# Shaping a minibinder for a Paenibacillus thioredoxin domain

A surface made largely of loops poses a particular chemical problem. It presents backbone groups that need hydrogen-bond partners beside aromatic and aliphatic side chains that favor burial, and a binder must accommodate both at once. The site considered here, on a thioredoxin domain-containing protein from Paenibacillus, is of this kind, and the binder is an 84-residue miniprotein. Nothing here has been assayed: every structure and every effect on binding is a model's prediction.

Target sequence: MYLFYIYSWYKACRMFASILEDFDATQRDDVRIVKLDVDENADTAAFYGVMSLPTTILFKDGKPVDKKIGFMHQVALAGWVSANVNNPAYV

Starting binder sequence: EPRLYAPVDKKIARENVRKFKRIAKENGNGEVFFKVIEEGDRVALYAYLKKKNGEELILEIFPAKDKKYAEKLKKLYEEVLAAQ

The two are predicted to dock like this:
Amino acid sequence: MYLFYIYSWYKACRMFASILEDFDATQRDDVRIVKLDVDENADTAAFYGVMSLPTTILFKDGKPVDKKIGFMHQVALAGWVSANVNNPAYV
Amino acid sequence: EPRLYAPVDKKIARENVRKFKRIAKENGNGEVFFKVIEEGDRVALYAYLKKKNGEELILEIFPAKDKKYAEKLKKLYEEVLAAQ
Repeated sequence: MYLFYIYSWYKACRMFASILEDFDATQRDDVRIVKLDVDENADTAAFYGVMSLPTTILFKDGKPVDKKIGFMHQVALAGWVSANVNNPAYV
Repeated sequence: EPRLYAPVDKKIARENVRKFKRIAKENGNGEVFFKVIEEGDRVALYAYLKKKNGEELILEIFPAKDKKYAEKLKKLYEEVLAAQ
């Protein structure tokens, strides 16, 4: 499962990137985090309908399965990822 | 030099304000407010939640192409917030 973090170099987005790195360090094997700068990847961001920042997209088997728009607490991030990992439709 | 800019769109603003009010309710019934923030050559509208204990959380960033665009976004979001 891949988590795409779509951001720009706003200070708040950089601070949230640190939360994502800490979350990634606690994951063993199921979730990979990919960071995507919208200023360098505008076509990709447009393709996924990104309209505000940050936008976080979960991919399973190459398909987008969920999207969260805006900032998340670490607890909310963990819960959101866990819910998608434990959903029978994704297992 | 293409960049992402948030749309000035009343339907999208209504959906976002509804989301922000739900987050406010879940976080102690704080107040939603908006500020235009300039960071280097970037400008955006920031959505905040001010909790009753005085803490301010950043909810979402709406990139804008310039300050005039950001002020247009702010006016739209403030109008939508007041109407709900």

In the starting complex, the binder's third strand forms backbone hydrogen bonds with target Leu53 and Phe71. Its first and second strands gather around target Tyr10, while its N-terminal loop lies against target Val38, Asp39, Val50 and Met51. Each step makes one change to the best design so far, initially this starting binder.

## Step 1: E39W

Carrying E39W, the binder is predicted to form a far weaker interaction with the target than the starting design does. Glu39, in the binder's first strand, rests against target Tyr10 and hydrogen-bonds to the backbone of target Lys11. With tryptophan there, the model finds no reliable binding arrangement. The large, rigid indole may be hard to fit where a flexible polar chain lay, and the change is discarded.

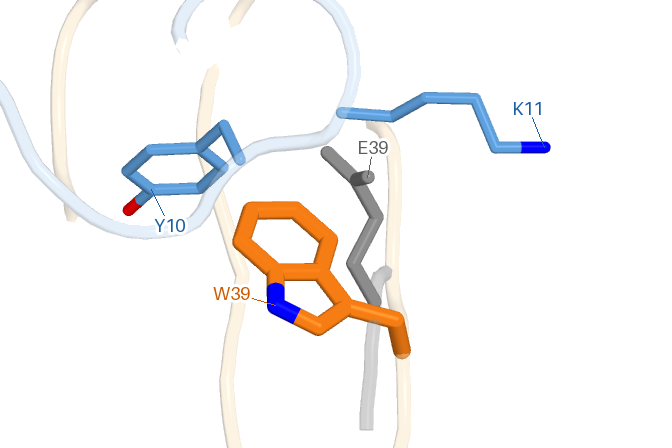
E39W near target Tyr10 and Lys11, with the variant laid onto the earlier design's pose; the old side chain is gray, the new one orange and the target's residues blue. These views use one predicted model apiece and draw its polar contacts as dashes; a bond that most other predictions lack is treated as absent in the text.

## Step 2: E60Q

As a result of E60Q, predicted affinity toward the target is reduced. Glu60, in the binder's third strand, hydrogen-bonds to target Ser52 and lies against Ser52 and Ile69. Glutamine preserves all of this, and contacts even appear elsewhere, from binder Lys19 to the backbone of target Ile69 and from binder Pro63 to target Tyr10. The contacts therefore do not explain the loss. Since the two side chains are nearly the same shape, the negative charge may matter. Glu60 stays.

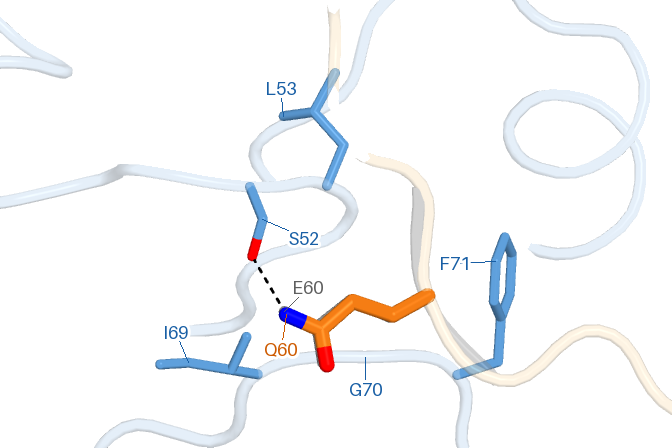
E60Q beside target Ser52, Leu53, Ile69, Gly70 and Phe71.

## Step 3: R42T

For the R42T variant, computed affinity falls relative to the best design so far. Arg42 reaches from the binder's second strand to form a salt bridge with target Asp39 and a hydrogen bond with target Ser8, while leaning on Trp9 and Tyr10. Threonine only grazes Tyr10, and binder Arg3 also loses touch with Asp39. A short, neutral side chain apparently cannot replace arginine's combination of reach and positive charge, so Arg42 is retained.

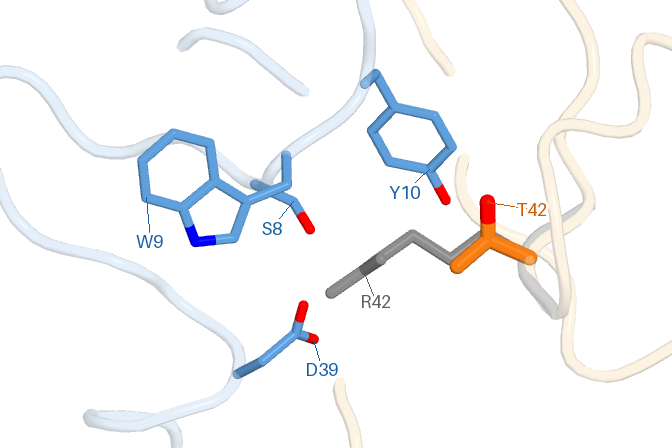
R42T with target Ser8, Trp9, Tyr10 and Asp39.

## Step 4: A44L

A44L is expected to give a far poorer binder than the best design so far. Ala44, in the binder's second strand, sets its methyl group against target Tyr10, whereas the leucine variant yields no dependable complex. The likely reason is space: an alanine close to an aromatic ring may mark a tight fit, where added carbon atoms push the partners apart. The alanine remains.

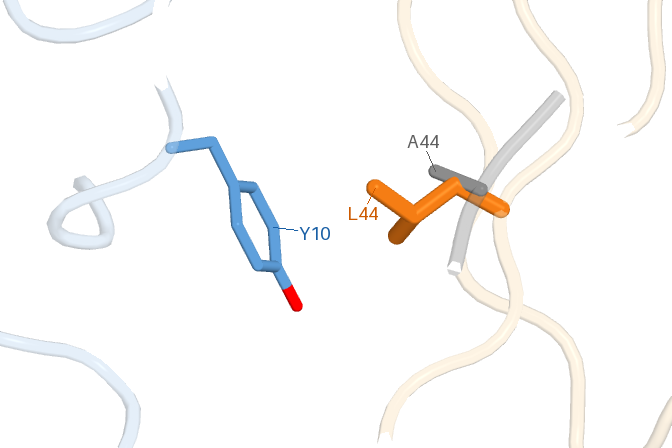
A44L next to target Tyr10.

## Step 5: I12P

Carrying I12P, the binder forms a modelled interaction that roughly matches that of the best design so far. Ile12, in the binder's first helix, touches target Met51, and proline makes no persistent contact with the target. The isoleucine contact thus seems dispensable, perhaps because binder Leu4 and Pro7 also meet Met51. With nothing gained, the change is not carried forward.

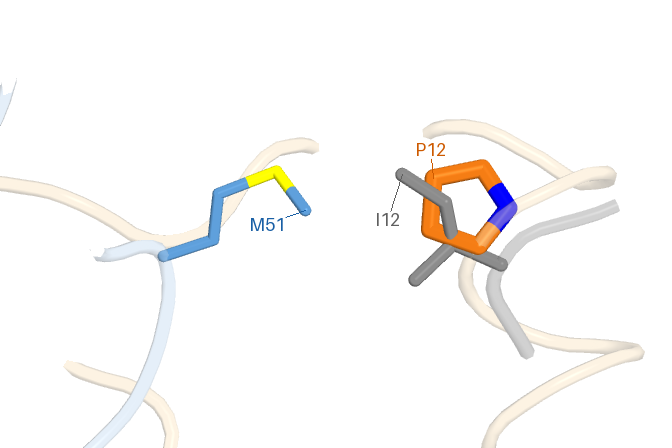
I12P near target Met51.

## Step 6: E39V

As a result of E39V, a great deal of predicted affinity is lost. In place of binder Glu39's contacts with target Tyr10 and Lys11, there is no arrangement that the model can settle on. Valine is small, so excess size cannot be the whole explanation for the results at this position. Both valine and tryptophan give up a slender chain with a polar tip, which may be what this spot requires. Glu39 is kept.

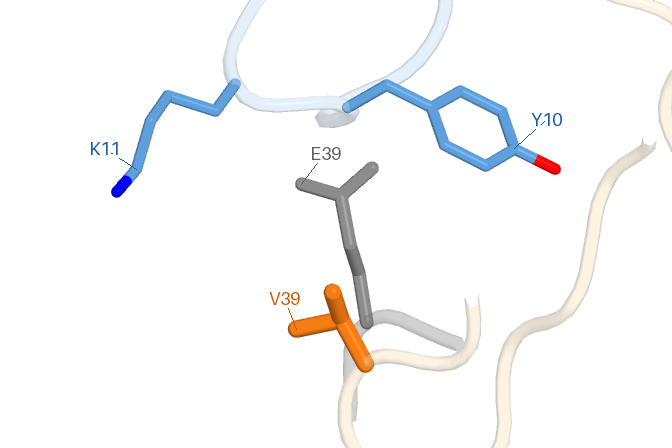
E39V near target Tyr10 and Lys11, with the variant laid onto the earlier design's pose.

## Step 7: I58P

For the I58P variant, predicted affinity rises above that of the best design so far. Ile58, in the binder's third strand, lies against target Phe71. Proline maintains that contact and also meets target Ala12, although binder Arg3 parts from target Asp39. Proline rings often fit well against aromatic side chains, and the restricted backbone may steady the neighboring binder Leu59, which hydrogen-bonds to Phe71. This variant becomes the best design so far, and subsequent steps carry Pro58.

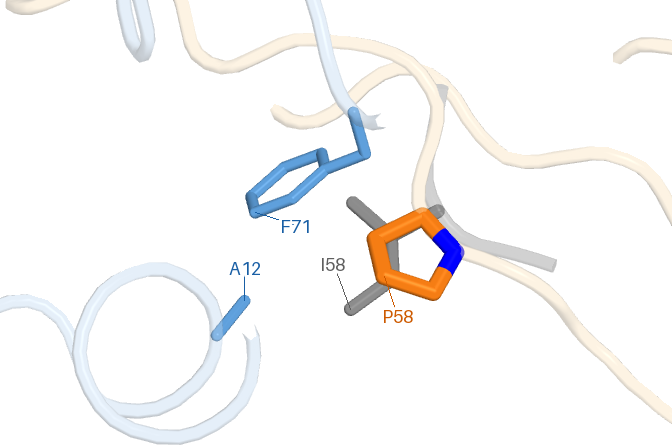
I58P with target Ala12 and Phe71.

## Step 8: E60D

E60D is expected to give a poorer binder than the best design so far. In the Pro58 design, binder Glu60 hydrogen-bonds to target Ser52 and fits against Ser52, Ile69 and Gly70. Aspartate keeps the hydrogen bond but gives up the close packing. Because it has the same charge and is one methylene shorter, the result suggests that length matters as well as charge. The change is dropped.

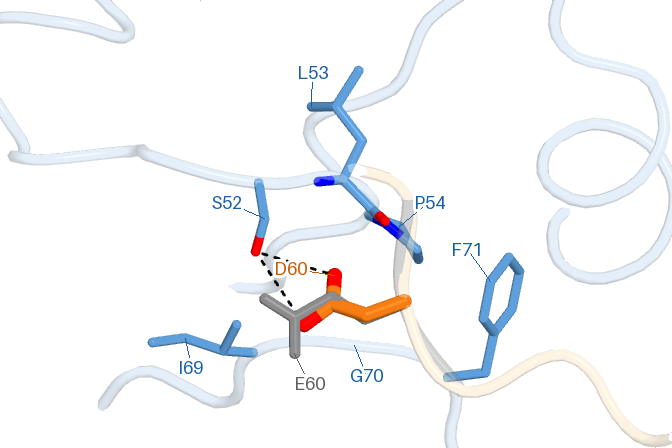
E60D among target Ser52, Leu53, Pro54, Ile69, Gly70 and Phe71.

## Step 9: E60F

Carrying E60F, the binder is predicted to interact far more weakly than the best design so far. Binder glutamate lies among target Ser52, Ile69 and Gly70, but with phenylalanine the model cannot place the binder reliably. A phenyl ring offers the serine no conventional hydrogen bond and is probably too broad for this space. Glu60 remains.

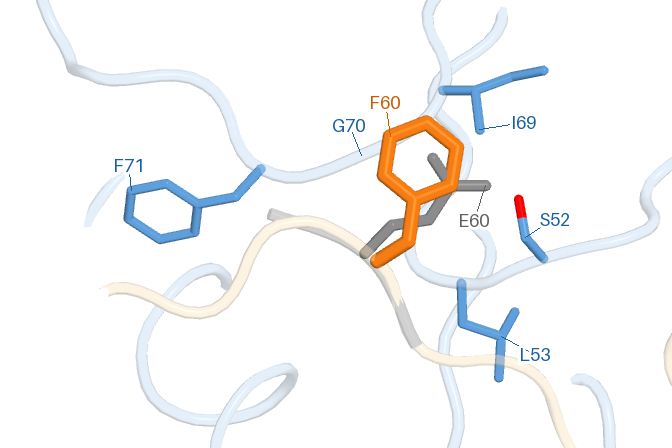
E60F beside target Ser52, Leu53, Ile69, Gly70 and Phe71.

## Step 10: E60K

As a result of E60K, computed affinity drops sharply. The contacts of binder Glu60 with target Ser52, Ile69 and Gly70 again give way to an uncertain complex. Lysine is flexible and unbranched, but it is longer than glutamate and opposite in charge. The result fits a preference for an acidic group, though it does not separate the effect of charge from that of length. Lysine is not adopted.

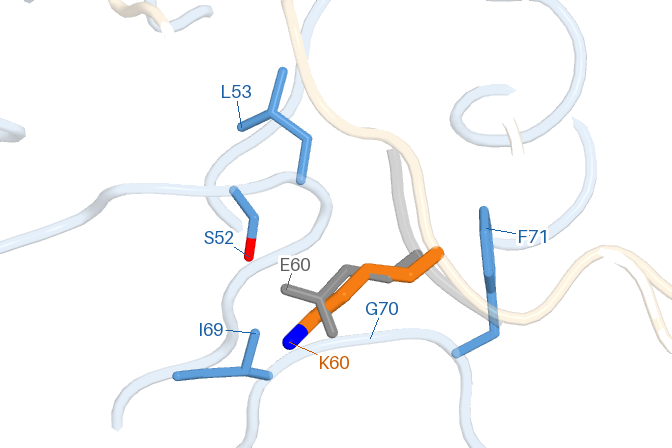
E60K beside target Ser52, Leu53, Ile69, Gly70 and Phe71.

## Step 11: E39Q

For the E39Q variant, predicted affinity stays about level with the best design so far. Glutamine only brushes target Tyr10 and Lys11, without glutamate's hydrogen bond to the Lys11 backbone, and binder Arg42 loses its hydrogen bond to target Ser8. Neither bond appears essential. Taken with tryptophan and valine, this suggests that binder position 39 needs glutamate's shape and polarity more than its charge. Glu39 stays, since glutamine offers no advantage.

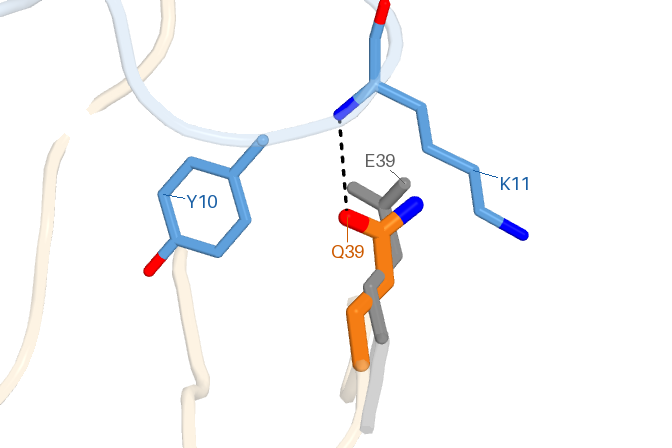
E39Q near target Tyr10 and Lys11.

## Step 12: E60Q

E60Q, now made alongside Pro58, is expected to give a poorer binder than the best design so far. Like the binder's glutamate, glutamine hydrogen-bonds to target Ser52 and nestles against Ser52, Ile69 and Gly70, so the contacts offer no explanation. The same result in both backgrounds supports a role for the carboxylate, even though no salt bridge is seen. An amide that is tolerated at binder position 39 carries a predicted cost here, and is set aside.

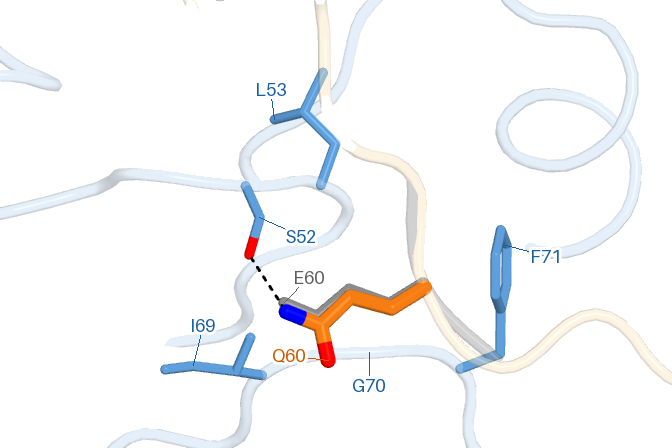
E60Q in the Pro58 design, with target Ser52, Leu53, Ile69, Gly70 and Phe71.

## Step 13: L59S

Carrying L59S, the binder forms a modelled interaction about as strong as that of the best design so far. Leu59, in the binder's third strand, engages target Phe71 through a hydrogen bond between backbones, which serine forms too. Elsewhere, binder Arg3 regains contact with target Asp39, and binder Glu60 loses contact with target Gly70. The leucine side chain seems to contribute little to the interface, but serine is no improvement and Leu59 is kept.

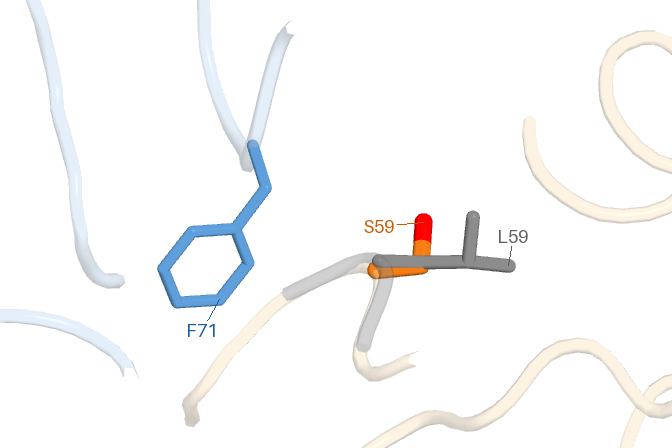
L59S next to target Phe71.

## Step 14: L59F

As a result of L59F, predicted affinity is reduced. The backbone hydrogen bond to target Phe71 survives, but both flanking binder residues lose contacts: Pro58 with target Ala12, and Glu60 with target Gly70. Serine also lost the Gly70 contact without a predicted penalty, which makes Ala12 the more telling difference. The bulky ring may shift the strand enough to unseat the proline. The change is discarded.

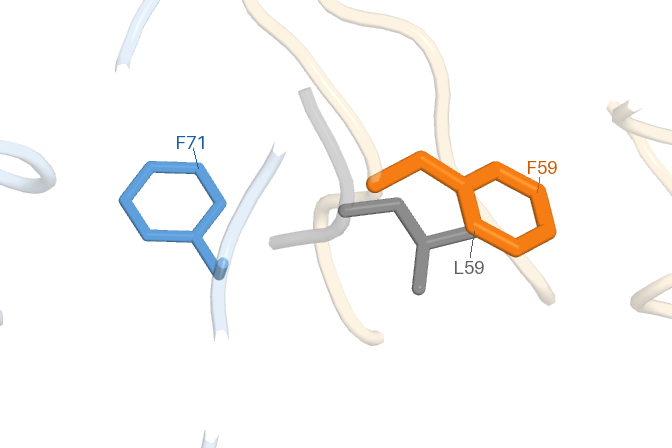
L59F next to target Phe71.

## Step 15: E60L

For the E60L variant, computed affinity falls below that of the best design so far. Leucine rests against target Ser52, Leu53 and Ile69, but lacks the binder glutamate's hydrogen bond to Ser52 and its contact with Gly70. Nonpolar contact apparently does not compensate for removing the carboxylate, despite the hydrophobic neighbors. Glu60 is retained.

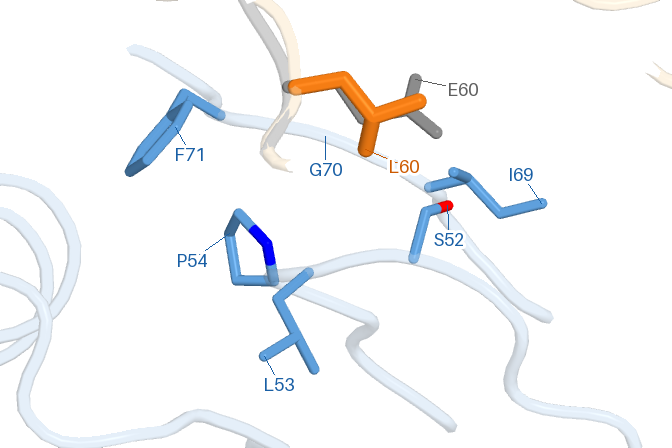
E60L among target Ser52, Leu53, Pro54, Ile69, Gly70 and Phe71.

## Step 16: F62L

F62L is expected to give a poorer binder than the best design so far. Phe62, in the binder's third strand, lies against target Ser52, which leucine scarcely reaches. Both side chains are hydrophobic, so the difference probably lies in the broad, flat ring covering this part of the target loop more fully. Phe62 stays.

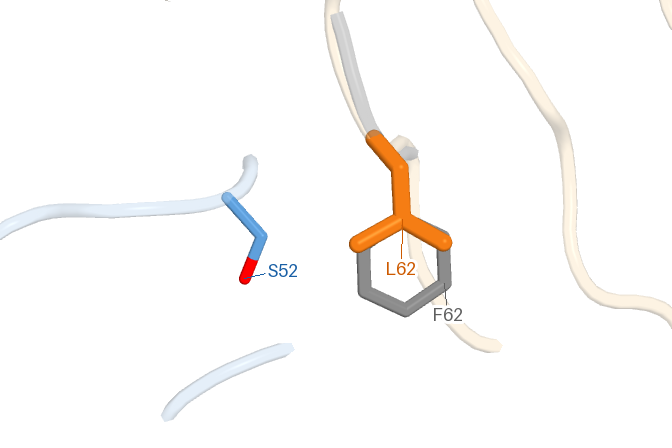
F62L near target Ser52.

## Step 17: L4I

Carrying L4I, the binder is predicted to form a stronger interaction than the best design so far. Leu4, in the binder's N-terminal loop, touches target Val38, Val50 and Met51. Isoleucine keeps Val38 and Met51 but exchanges Val50 for Ala45 and Ala46, which lie in a target helix. The two residues are isomers, so the gain probably comes from shape, with the branch nearer the backbone fitting this nonpolar patch better. Ile4 joins Pro58 in the best design so far.

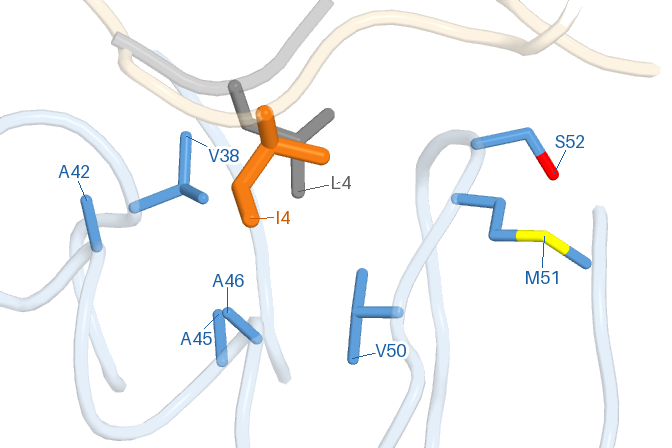
L4I with target Val38, Ala42, Ala45, Ala46, Val50, Met51 and Ser52.

## Step 18: Y46H

As a result of Y46H, predicted affinity is gained. Tyr46, in the binder's second strand, lies against target Tyr10, and histidine does likewise. Binder Ile37 now also reaches Tyr10, while binder Glu39 gives up its hydrogen bond to the backbone of target Lys11. The smaller ring may let Tyr10 settle more closely against the binder's sheet. His46 is carried forward with Ile4 and Pro58.

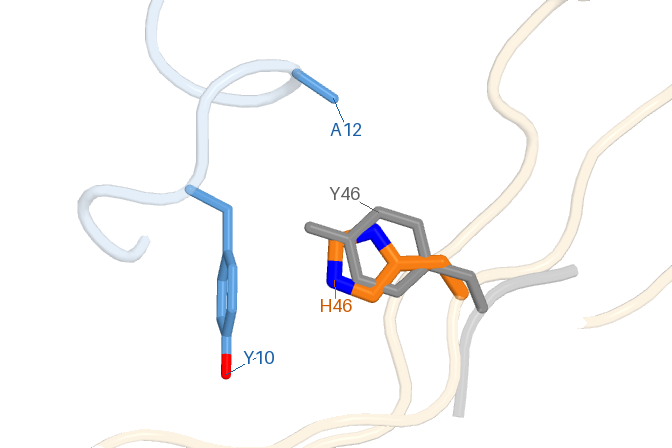
Y46H near target Tyr10 and Ala12.

## Step 19: L59M

For the L59M variant, computed affinity stays about level with the best design so far. Methionine preserves the backbone hydrogen bond to target Phe71, while binder Ile4 trades its contact with target Met51 for one with Ala42. As with serine, the result suggests that binder position 59 acts mainly through its backbone, provided the side chain is not as bulky and rigid as phenylalanine. Leu59 is kept.

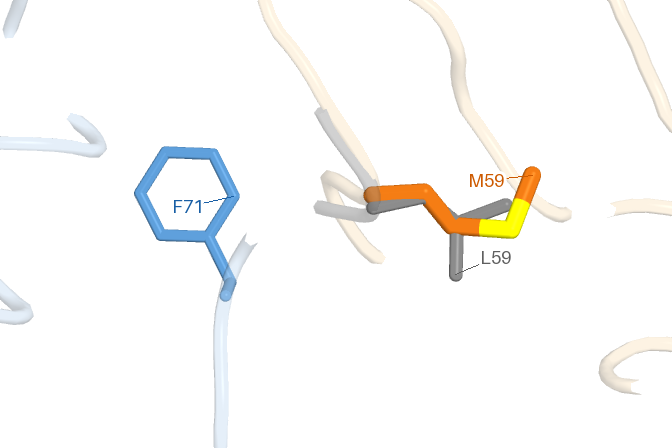
L59M next to target Phe71.

## The resulting design

The best design overall is L4I+Y46H+I58P, which is predicted to bind far better than the starting design, with a confidently modelled interface.

Final binder sequence: EPRIYAPVDKKIARENVRKFKRIAKENGNGEVFFKVIEEGDRVALHAYLKKKNGEELPLEIFPAKDKKYAEKLKKLYEEVLAAQ

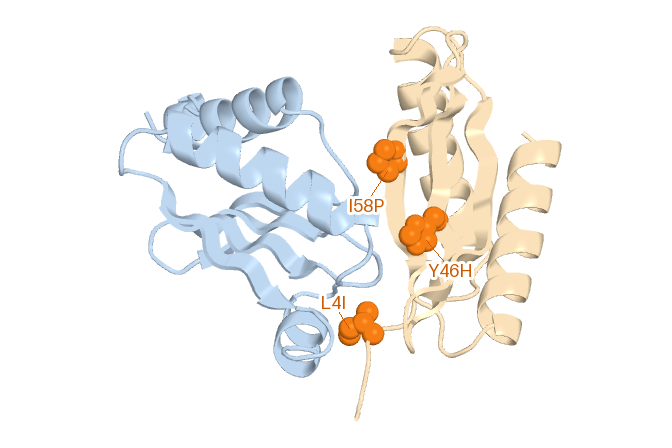
The whole final complex, with the target pale blue, the binder pale orange and the side chains that differ from the start shown as orange spheres.

## What this target wants from a binder

The predictions favor a binder strand that makes backbone hydrogen bonds from position 59 to target Phe71 and from position 61 to target Leu53. Along it, they favor proline at 58 against target Ala12 and Phe71, and phenylalanine over leucine at 62 against target Ser52. Position 60 calls for glutamate, as every shorter, neutral or positive replacement tried is predicted to weaken binding. Position 59 accepts leucine, serine or methionine, but phenylalanine is best avoided.

Around target Tyr10, the predictions favor a close fit without excess bulk: alanine over leucine at binder position 44, and histidine over tyrosine at 46. Position 39 suits glutamate or glutamine, whereas tryptophan and valine carry large predicted penalties. Binder Ile37 and Ile61 also meet Tyr10, though neither is varied here.

Beside this cluster, the predictions favor a long, positive arginine at binder position 42, which in the final model forms salt bridges with target Asp37 and Asp39. At binder position 4 they favor isoleucine, fitted to the nonpolar patch of target Val38, Ala45, Ala46 and Met51.